Side-chain changes in a minibinder against an Actinomycetes DUF4345 protein

The starting design was a helical minibinder of 74 residues, which lay with its second helix across the helices of its target, a DUF4345 domain-containing protein from Actinomycetes. All structures and binding changes described here are computational predictions, not experimental observations.

Target sequence: MRRMAQAQGLFNVLGGVWPLVSIRTFEAVYGPKTDRWLVYTVGGLLTAVGSAQLLSRDPAQLRVARALGVGTAATLLTIDLVYVPKGRISRMYLQDAACEIAWLAGWAWTSPRR

Starting binder sequence: SLEEAAEKAFRIIRESFLTGLARLDEALEKDAKGEISEEEADDRVVIAIAQIPVSFLTGRIVLGIVKVLRAEAQ

Folding the sequences together gives this model.
Amino acid sequence: MRRMAQAQGLFNVLGGVWPLVSIRTFEAVYGPKTDRWLVYTVGGLLTAVGSAQLLSRDPAQLRVARALGVGTAATLLTIDLVYVPKGRISRMYLQDAACEIAWLAGWAWTSPRR
Amino acid sequence: SLEEAAEKAFRIIRESFLTGLARLDEALEKDAKGEISEEEADDRVVIAIAQIPVSFLTGRIVLGIVKVLRAEAQ
């Protein structure tokens, strides 16, 4: 659990901070955003989630980090799978979908306290 | 040059991604054969899982930087 929280936490912080630091490079990959303020909002929230995951240490904290990790990965995957086929967001988001599947698979693999 | 630096960066990232896939495949295979414990398999799978999506994200960030720098050079 701790290694999963650290790995995904780092991923979430890097991905969240990216558009906050440079919206230009983010839009260069994913296309121009009509509502940049919403991109910043999501980036800030993802950074906060990832930071909480990185700070998780004891088993109770790690259960919360798992809930955050599963919840954010499922949300992002759902958005990617719904809106890429509709043409509403860039096909480049399919790589994010693959990443979120990997995080969900990793949590599922390590999940069962048998 | 920019193009040479970008080409190098993408090669390193691609190699990191392929290494992550190979580690995942090996860990899953050894676990299935009973050659490593369930705890050891979990550790190896987590490391491989981390390497794959981090490689993707790094590649996307580098791509964004390259595209912006090319636009500014024109």
């Amino acid at each position: 659990m701790r290694r999963m929280a650290q790995a995904q936490g780092l991923f979430n912080v890097l991905g969240g901070v990216w558009p906050l630091v440079s919206i230009r490079t983010f839009e260069a990959v994913y296309g121009p955003k009509t509502d940049r303020w919403l991109v910043y909002t999501v980036g800030g929230l993802l950074t906060a989630v990832g930071s909480a995951q990185l700070l998780s240490r004891d088993p109770a904290q790690l259960r919360v980090a798992r809930a955050l990790g599963v919840g954010t990965a499922a949300t992002l995957l759902t958005i990617d799978l719904v809106y890429v086929p509709k043409g509403r967001i860039s096909r480049m988001y399919l790589q994010d979908a693959a990443c979120e599947i990997a995080w969900l698979a990793g949590w599922a693999w390590t999940s069962p306290r048998r | 040059s920019l193009e040479e630096a970008a080409e190098k960066a993408f090669r390193i990232i691609r190699e990191s991604f392929l290494t992550g896939l190979a580690r995942l495949d090996e860990a899953l295979e050894k676990d299935a054969k009973g050659e490593i414990s369930e705890e050891e398999a979990d550790d190896r799978v987590v490391i491989a899982i981390a390497q794959i999506p981090v490689s993707f994200l790094t590649g996307r960030i580098v791509l964004g930087i390259v595209k912006v720098l090319r636009a500014e050079a024109q």

The middle of the interface was largely nonpolar. Binder residues I49, A50, P53, F56 and L57 covered a surface that included target F11, L14, W18, C99, A102 and W103, and binder R60 hydrogen-bonded to target Q95. At one end, binder L28, D42 and V45 gathered around target W109. At the other, binder K67 reached target A28, and binder E72 formed a salt bridge with target R24. Each variant was compared with the reference, meaning the best design up to that point, initially the starting design.

The P53Y variant was predicted to bind far worse. The binder's proline had sat in the middle of the second helix against target F11, C99 and W103, and with tyrosine there the model could not place the binder reliably. A large aromatic ring probably needs more room than these residues leave.

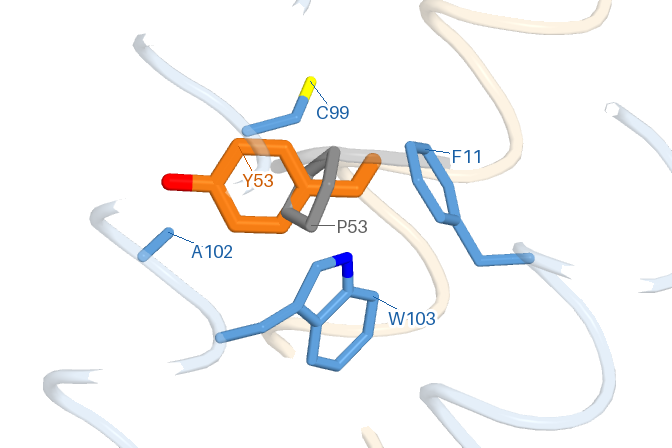
Binder mutation P53Y, with the old side chain in gray, the new one in orange, and target F11, C99, A102 and W103 in blue. Only one of the repeated predictions is pictured each time, with dashes for its possible hydrogen bonds; only those that persist from model to model count as bonds in the text.

K67L was predicted to be harmless, though it offered no gain and was not kept. Leucine still rested on target A28 but could not make the lysine's hydrogen bond to that residue's backbone. Elsewhere, binder F56 picked up target A98, and binder R60 gained a hydrogen bond to target Y30. Either the lost bond mattered little or these additions offset it.

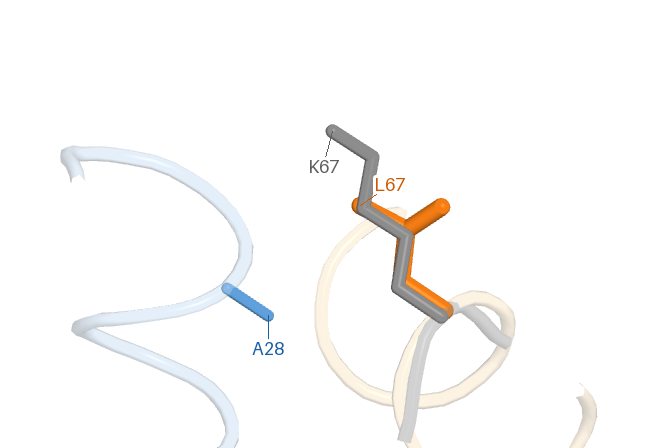
Binder mutation K67L beside target A28.

With G64E, the design was far less likely to bind, by the model. The binder's glycine had only grazed target T25, A28 and V29, and the glutamate variant had no well-defined binding mode. Sparse contact at a glycine need not mean spare room: the helices may approach too closely here to admit a long, charged side chain.

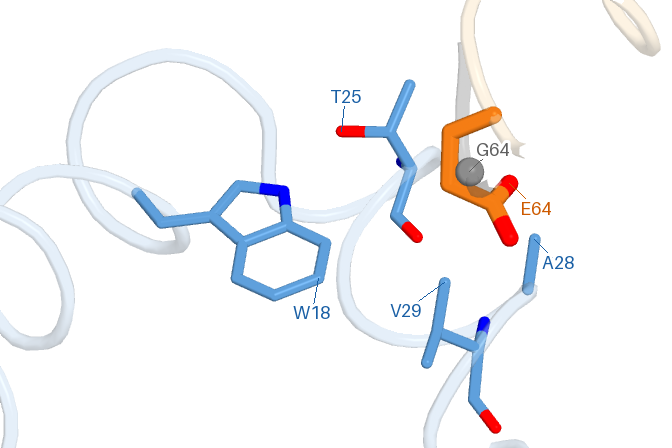
Binder mutation G64E with target W18, T25, A28 and V29.

V45A was expected to reduce affinity. Valine had packed against the indole ring of target W109, whereas the placement of the alanine variant was uncertain. Cutting the side chain back to a methyl group presumably removed useful nonpolar cover from the tryptophan.

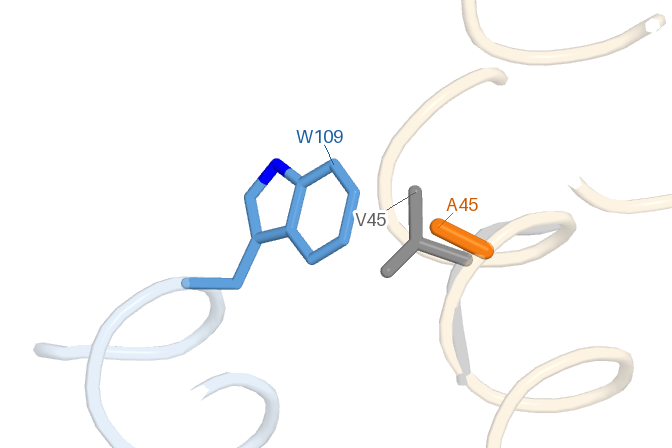
Binder mutation V45A next to target W109.

The F56Y mutation was predicted to be harmful. Phenylalanine had lain against target Q95 and C99, and no dependable complex emerged with tyrosine. The two differ only by a hydroxyl group, which suggests that extra length or polarity at the tip of the ring was poorly accommodated.

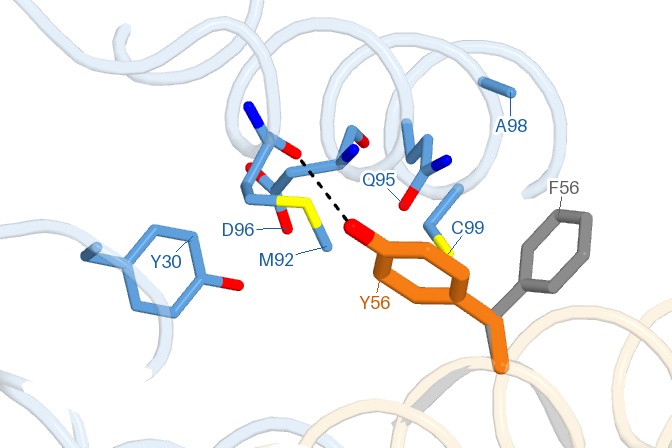
Binder mutation F56Y among target Y30, M92, Q95, D96, A98 and C99.

The combination D31E/V45E/L63P was predicted to bind far worse. In the reference, binder V45 leaned on target W109, binder D31 just brushed that residue from the first helix, and binder L63 met target V29. The variant's position on the target was unresolved. Glutamate at 45 put a charge into a nonpolar contact, and proline at 63 could have distorted the helix, but their effects cannot be separated from each other or from D31E.

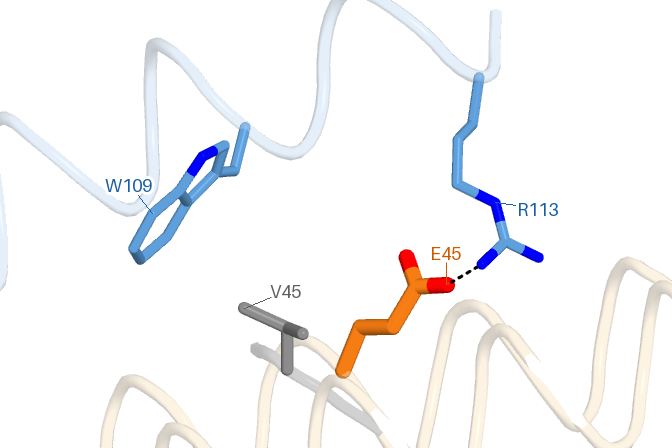
Binder mutation V45E with target W109 and R113.

F56M was expected to enhance affinity greatly, and this variant became the reference. Methionine touched the same target residues as phenylalanine, Q95 and C99. The gains appeared nearby, where binder I49 reached target G106, and binder R60 contacted target D96 and hydrogen-bonded to target Y30. A slim, flexible side chain may let the helix settle better than a rigid ring does, which would also fit the result with the still larger tyrosine.

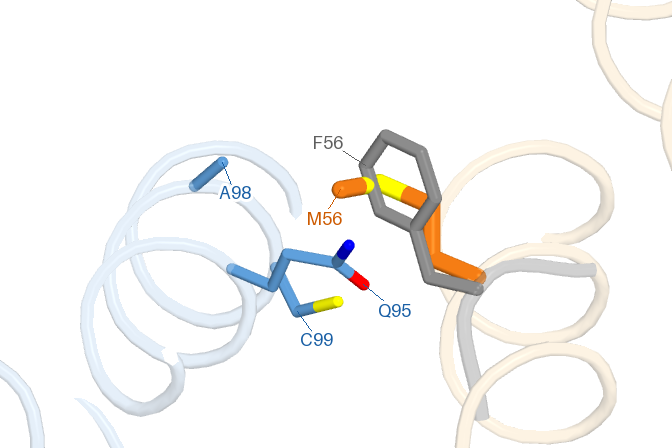
Binder mutation F56M with target Q95, A98 and C99.

Added to the F56M reference, A50L was predicted to bind worse. Alanine had sat against target W103, but leucine contacted target A7 instead. Binder D43 gained target R3, while binder I49 lost target G106 and binder P53 lost target A102. In this background, the larger side chain seems to have shifted the helix at the expense of central packing.

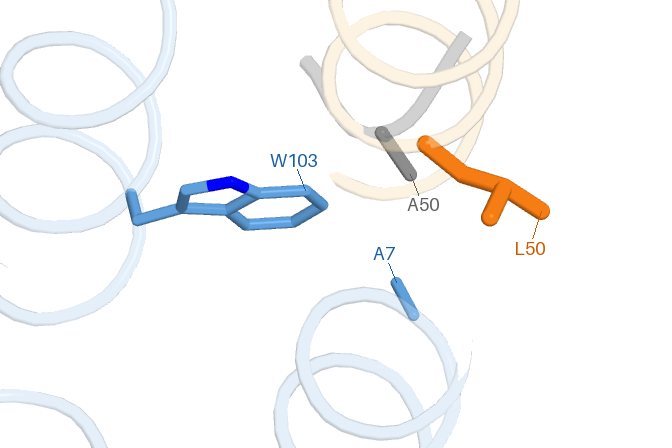
Binder mutation A50L with target A7 and W103.

The model rated V45Y/V46Q/V68Q far less likely to bind. These binder valines had supplied packing along the second helix: V45 on target W109, V46 on target R3 and M4, and V68 on target R24 and T25. No convincing arrangement was found after their replacement. The bulk of tyrosine, the polarity of the glutamines, or both could have been responsible.

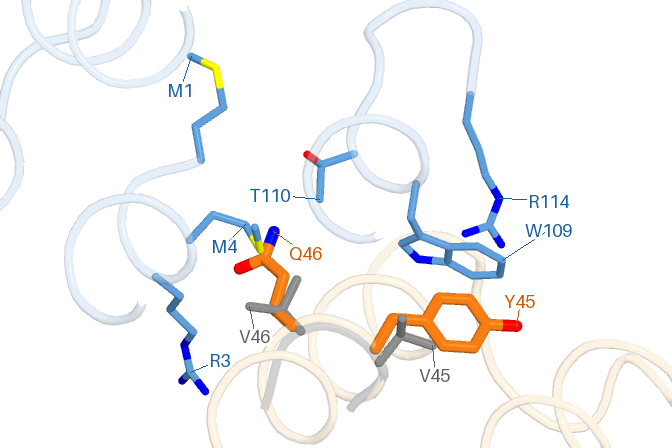
Binder mutations V46Q and V45Y, laid onto the reference's pose, with target M1, R3, M4, W109, T110 and R114.

L28V/A50H/K67W was expected to reduce affinity sharply. The original binder residues had contacted target W109, W103 and A28, respectively, and the variant could not be positioned with any certainty. Valine may have fallen short of its partner, while histidine and tryptophan may have crowded theirs. No single mutation can be blamed.

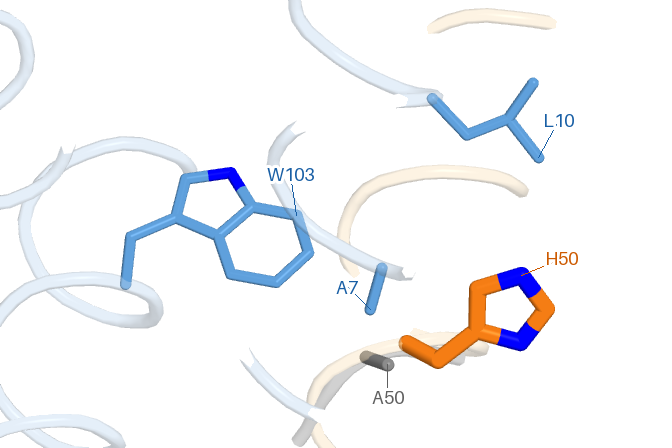
Binder mutation A50H near target A7, L10 and W103.

P53T was predicted to bind far better and joined F56M in the reference. Threonine kept the proline's contacts with target F11, C99 and W103, though not with A102. Binder D42 and D43 gained target T110 and R3, respectively, while binder I49, A50 and R60 drew away from target G106, W103 and D96. These contacts alone do not explain so large a change. One plausible reason is that threonine restores the backbone hydrogen bond that proline cannot donate within a helix, yet, unlike tyrosine, remains small enough for the site.

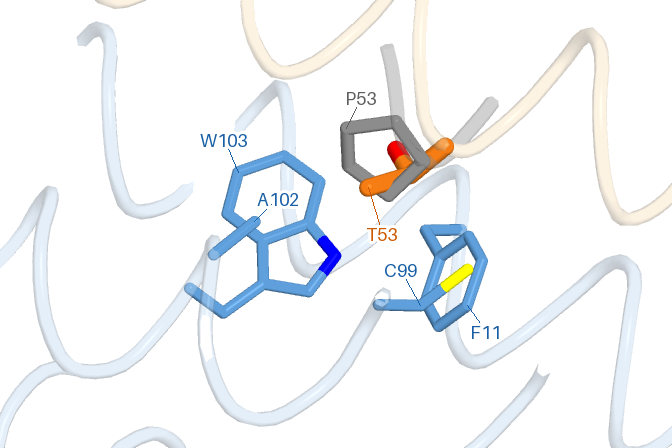
Binder mutation P53T among target F11, C99, A102 and W103.

Together, I47D/A50L/E72D were predicted to be helpful, and all three were carried forward. Binder I47 had made no lasting contact with the target, whereas aspartate formed a salt bridge with target R3. Binder A50 had by now only skimmed target A7 and W103, and leucine packed against both as well as target L10. The shorter acid at binder position 72 preserved the salt bridge with target R24.

A50L alone had been unfavorable while binder position 53 was still proline. Threonine there may have changed how the leucine fitted, or the accompanying mutations may have outweighed a continuing cost. The predicted gain can only be assigned to the set.

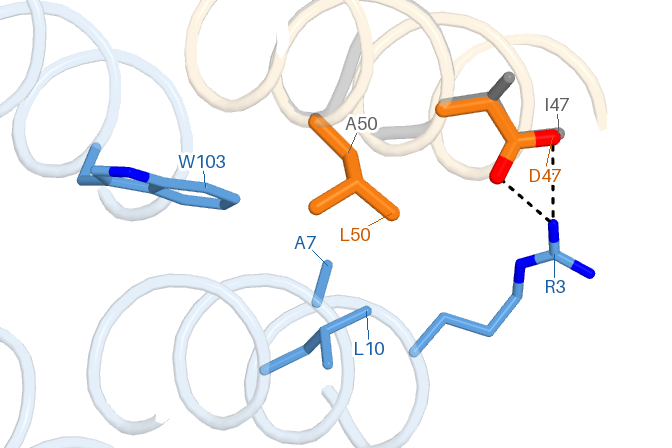
Binder mutations A50L and I47D with target R3, A7, L10 and W103.

Against this reference, R60P/I61F/G64A was predicted to bind far worse. Binder R60 had stretched along target W18, V29, M92 and Q95, hydrogen-bonding to target Y30 and Q95. Proline kept some of that packing but lost W18 and the hydrogen bonds. Binder F61 contacted target W18 as isoleucine had, and binder A64 pressed on target T25. Although binder M56 gained a backbone hydrogen bond with target Q95, binder L57 and L63 lost target G15 and V29. Exchanging a well-connected arginine for a helix-breaking residue is a likely cause, but it was not tested alone.

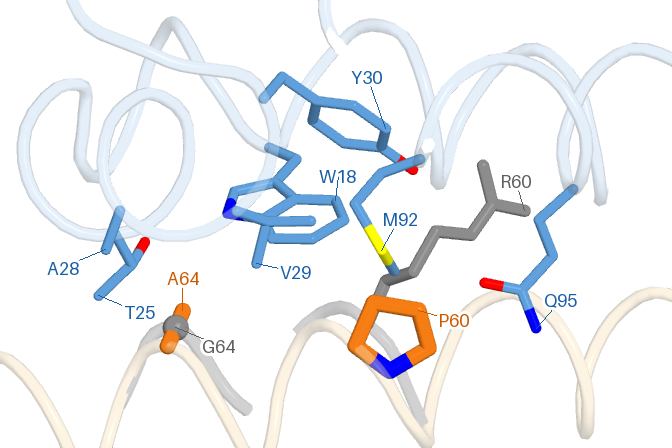
Binder mutations R60P and G64A with target W18, T25, A28, V29, Y30, M92 and Q95.

E38D was expected to leave affinity about the same, so the reference stood. Glutamate, near the start of the binder's second helix, had formed a salt bridge with R114 in the target's terminal loop. The shorter aspartate gave this up and touched target R113 instead. An ion pair at a probably mobile, solvent-exposed chain end may contribute little.

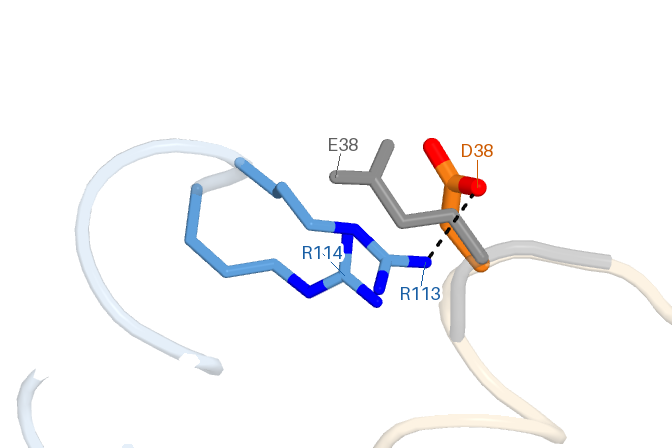
Binder mutation E38D beside target R113 and R114.

The model predicted I49Y to be very harmful. Isoleucine had packed on target A102 and W103, while tyrosine kept A102 but exchanged W103 for G106. The compact, branched side chain probably fitted against the target tryptophan in a way that the long, polar-tipped ring could not.

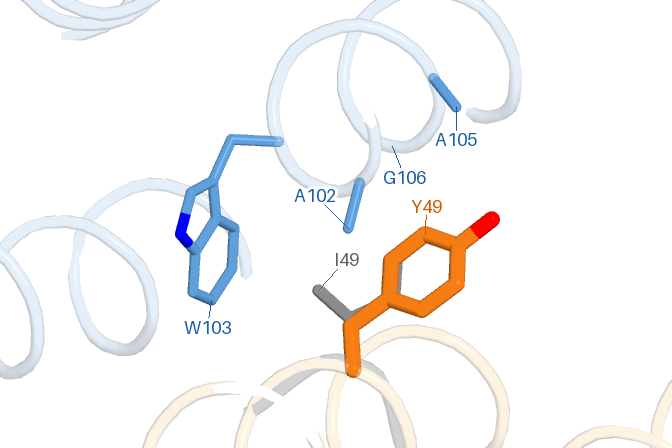
Binder mutation I49Y with target A102, W103, A105 and G106.

With E38Y, the design was about as likely to bind as the reference, by the model, and the mutation was not kept. The glutamate's salt bridge with target R114 gave way to tyrosine packing on target R113. That both a short acid and an uncharged aromatic were tolerated suggests a permissive position at the rim.

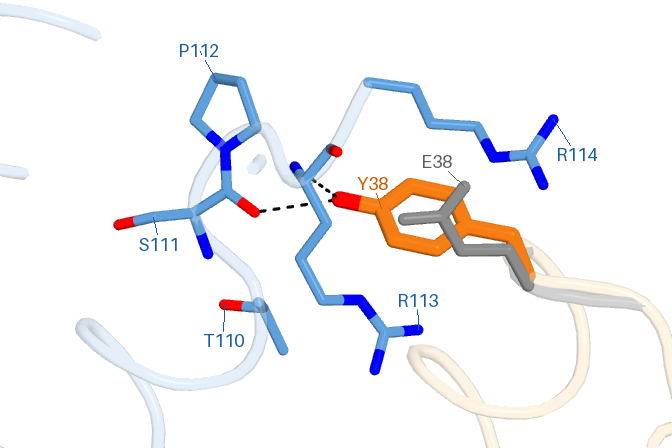
Binder mutation E38Y alongside target T110, S111, P112, R113 and R114.

The best design overall carried I47D/A50L/P53T/F56M/E72D. It was predicted to bind far better than the starting design, and its interface was modelled with confidence.

Final binder sequence: SLEEAAEKAFRIIRESFLTGLARLDEALEKDAKGEISEEEADDRVVDAILQITVSMLTGRIVLGIVKVLRADAQ

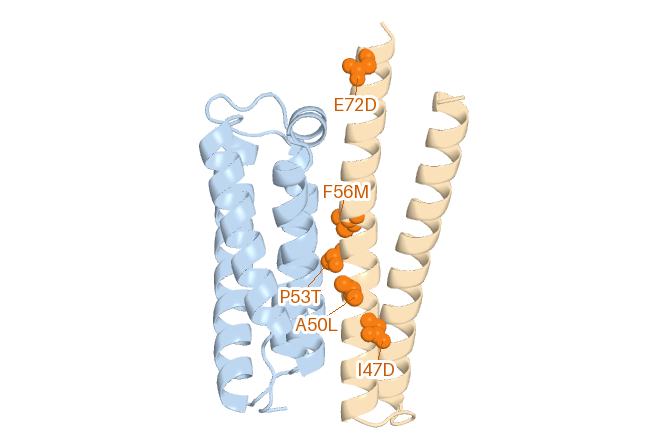
The whole final complex, with the target in pale blue, the binder in pale orange, and side chains that differ from the start as orange spheres.

For this target, the predictions favor a binder helix with a closely fitted, mostly nonpolar center. That means isoleucine at 49 against target A102 and W103, a small residue such as threonine at 53 against target F11, C99 and W103, and flexible methionine at 56 against target Q95 and C99. Valine at 45 is preferred to alanine for covering target W109. Leucine at 50 can span target A7, L10 and W103, but it was favored only in combination. Binder L57 and R60 contact the region around target W18, with the arginine adding hydrogen bonds to target Y30 and Q95, although neither was varied alone.

Around this center, the favored design offers acidic side chains to target arginines, with binder D43 and D47 facing R3 and binder D72 facing R24. Binder positions 38 and 67 appear more forgiving. The predictions argue against tyrosine at binder positions 49, 53 and 56, against a long, charged residue in place of G64 and, less directly, against proline within the binding helix.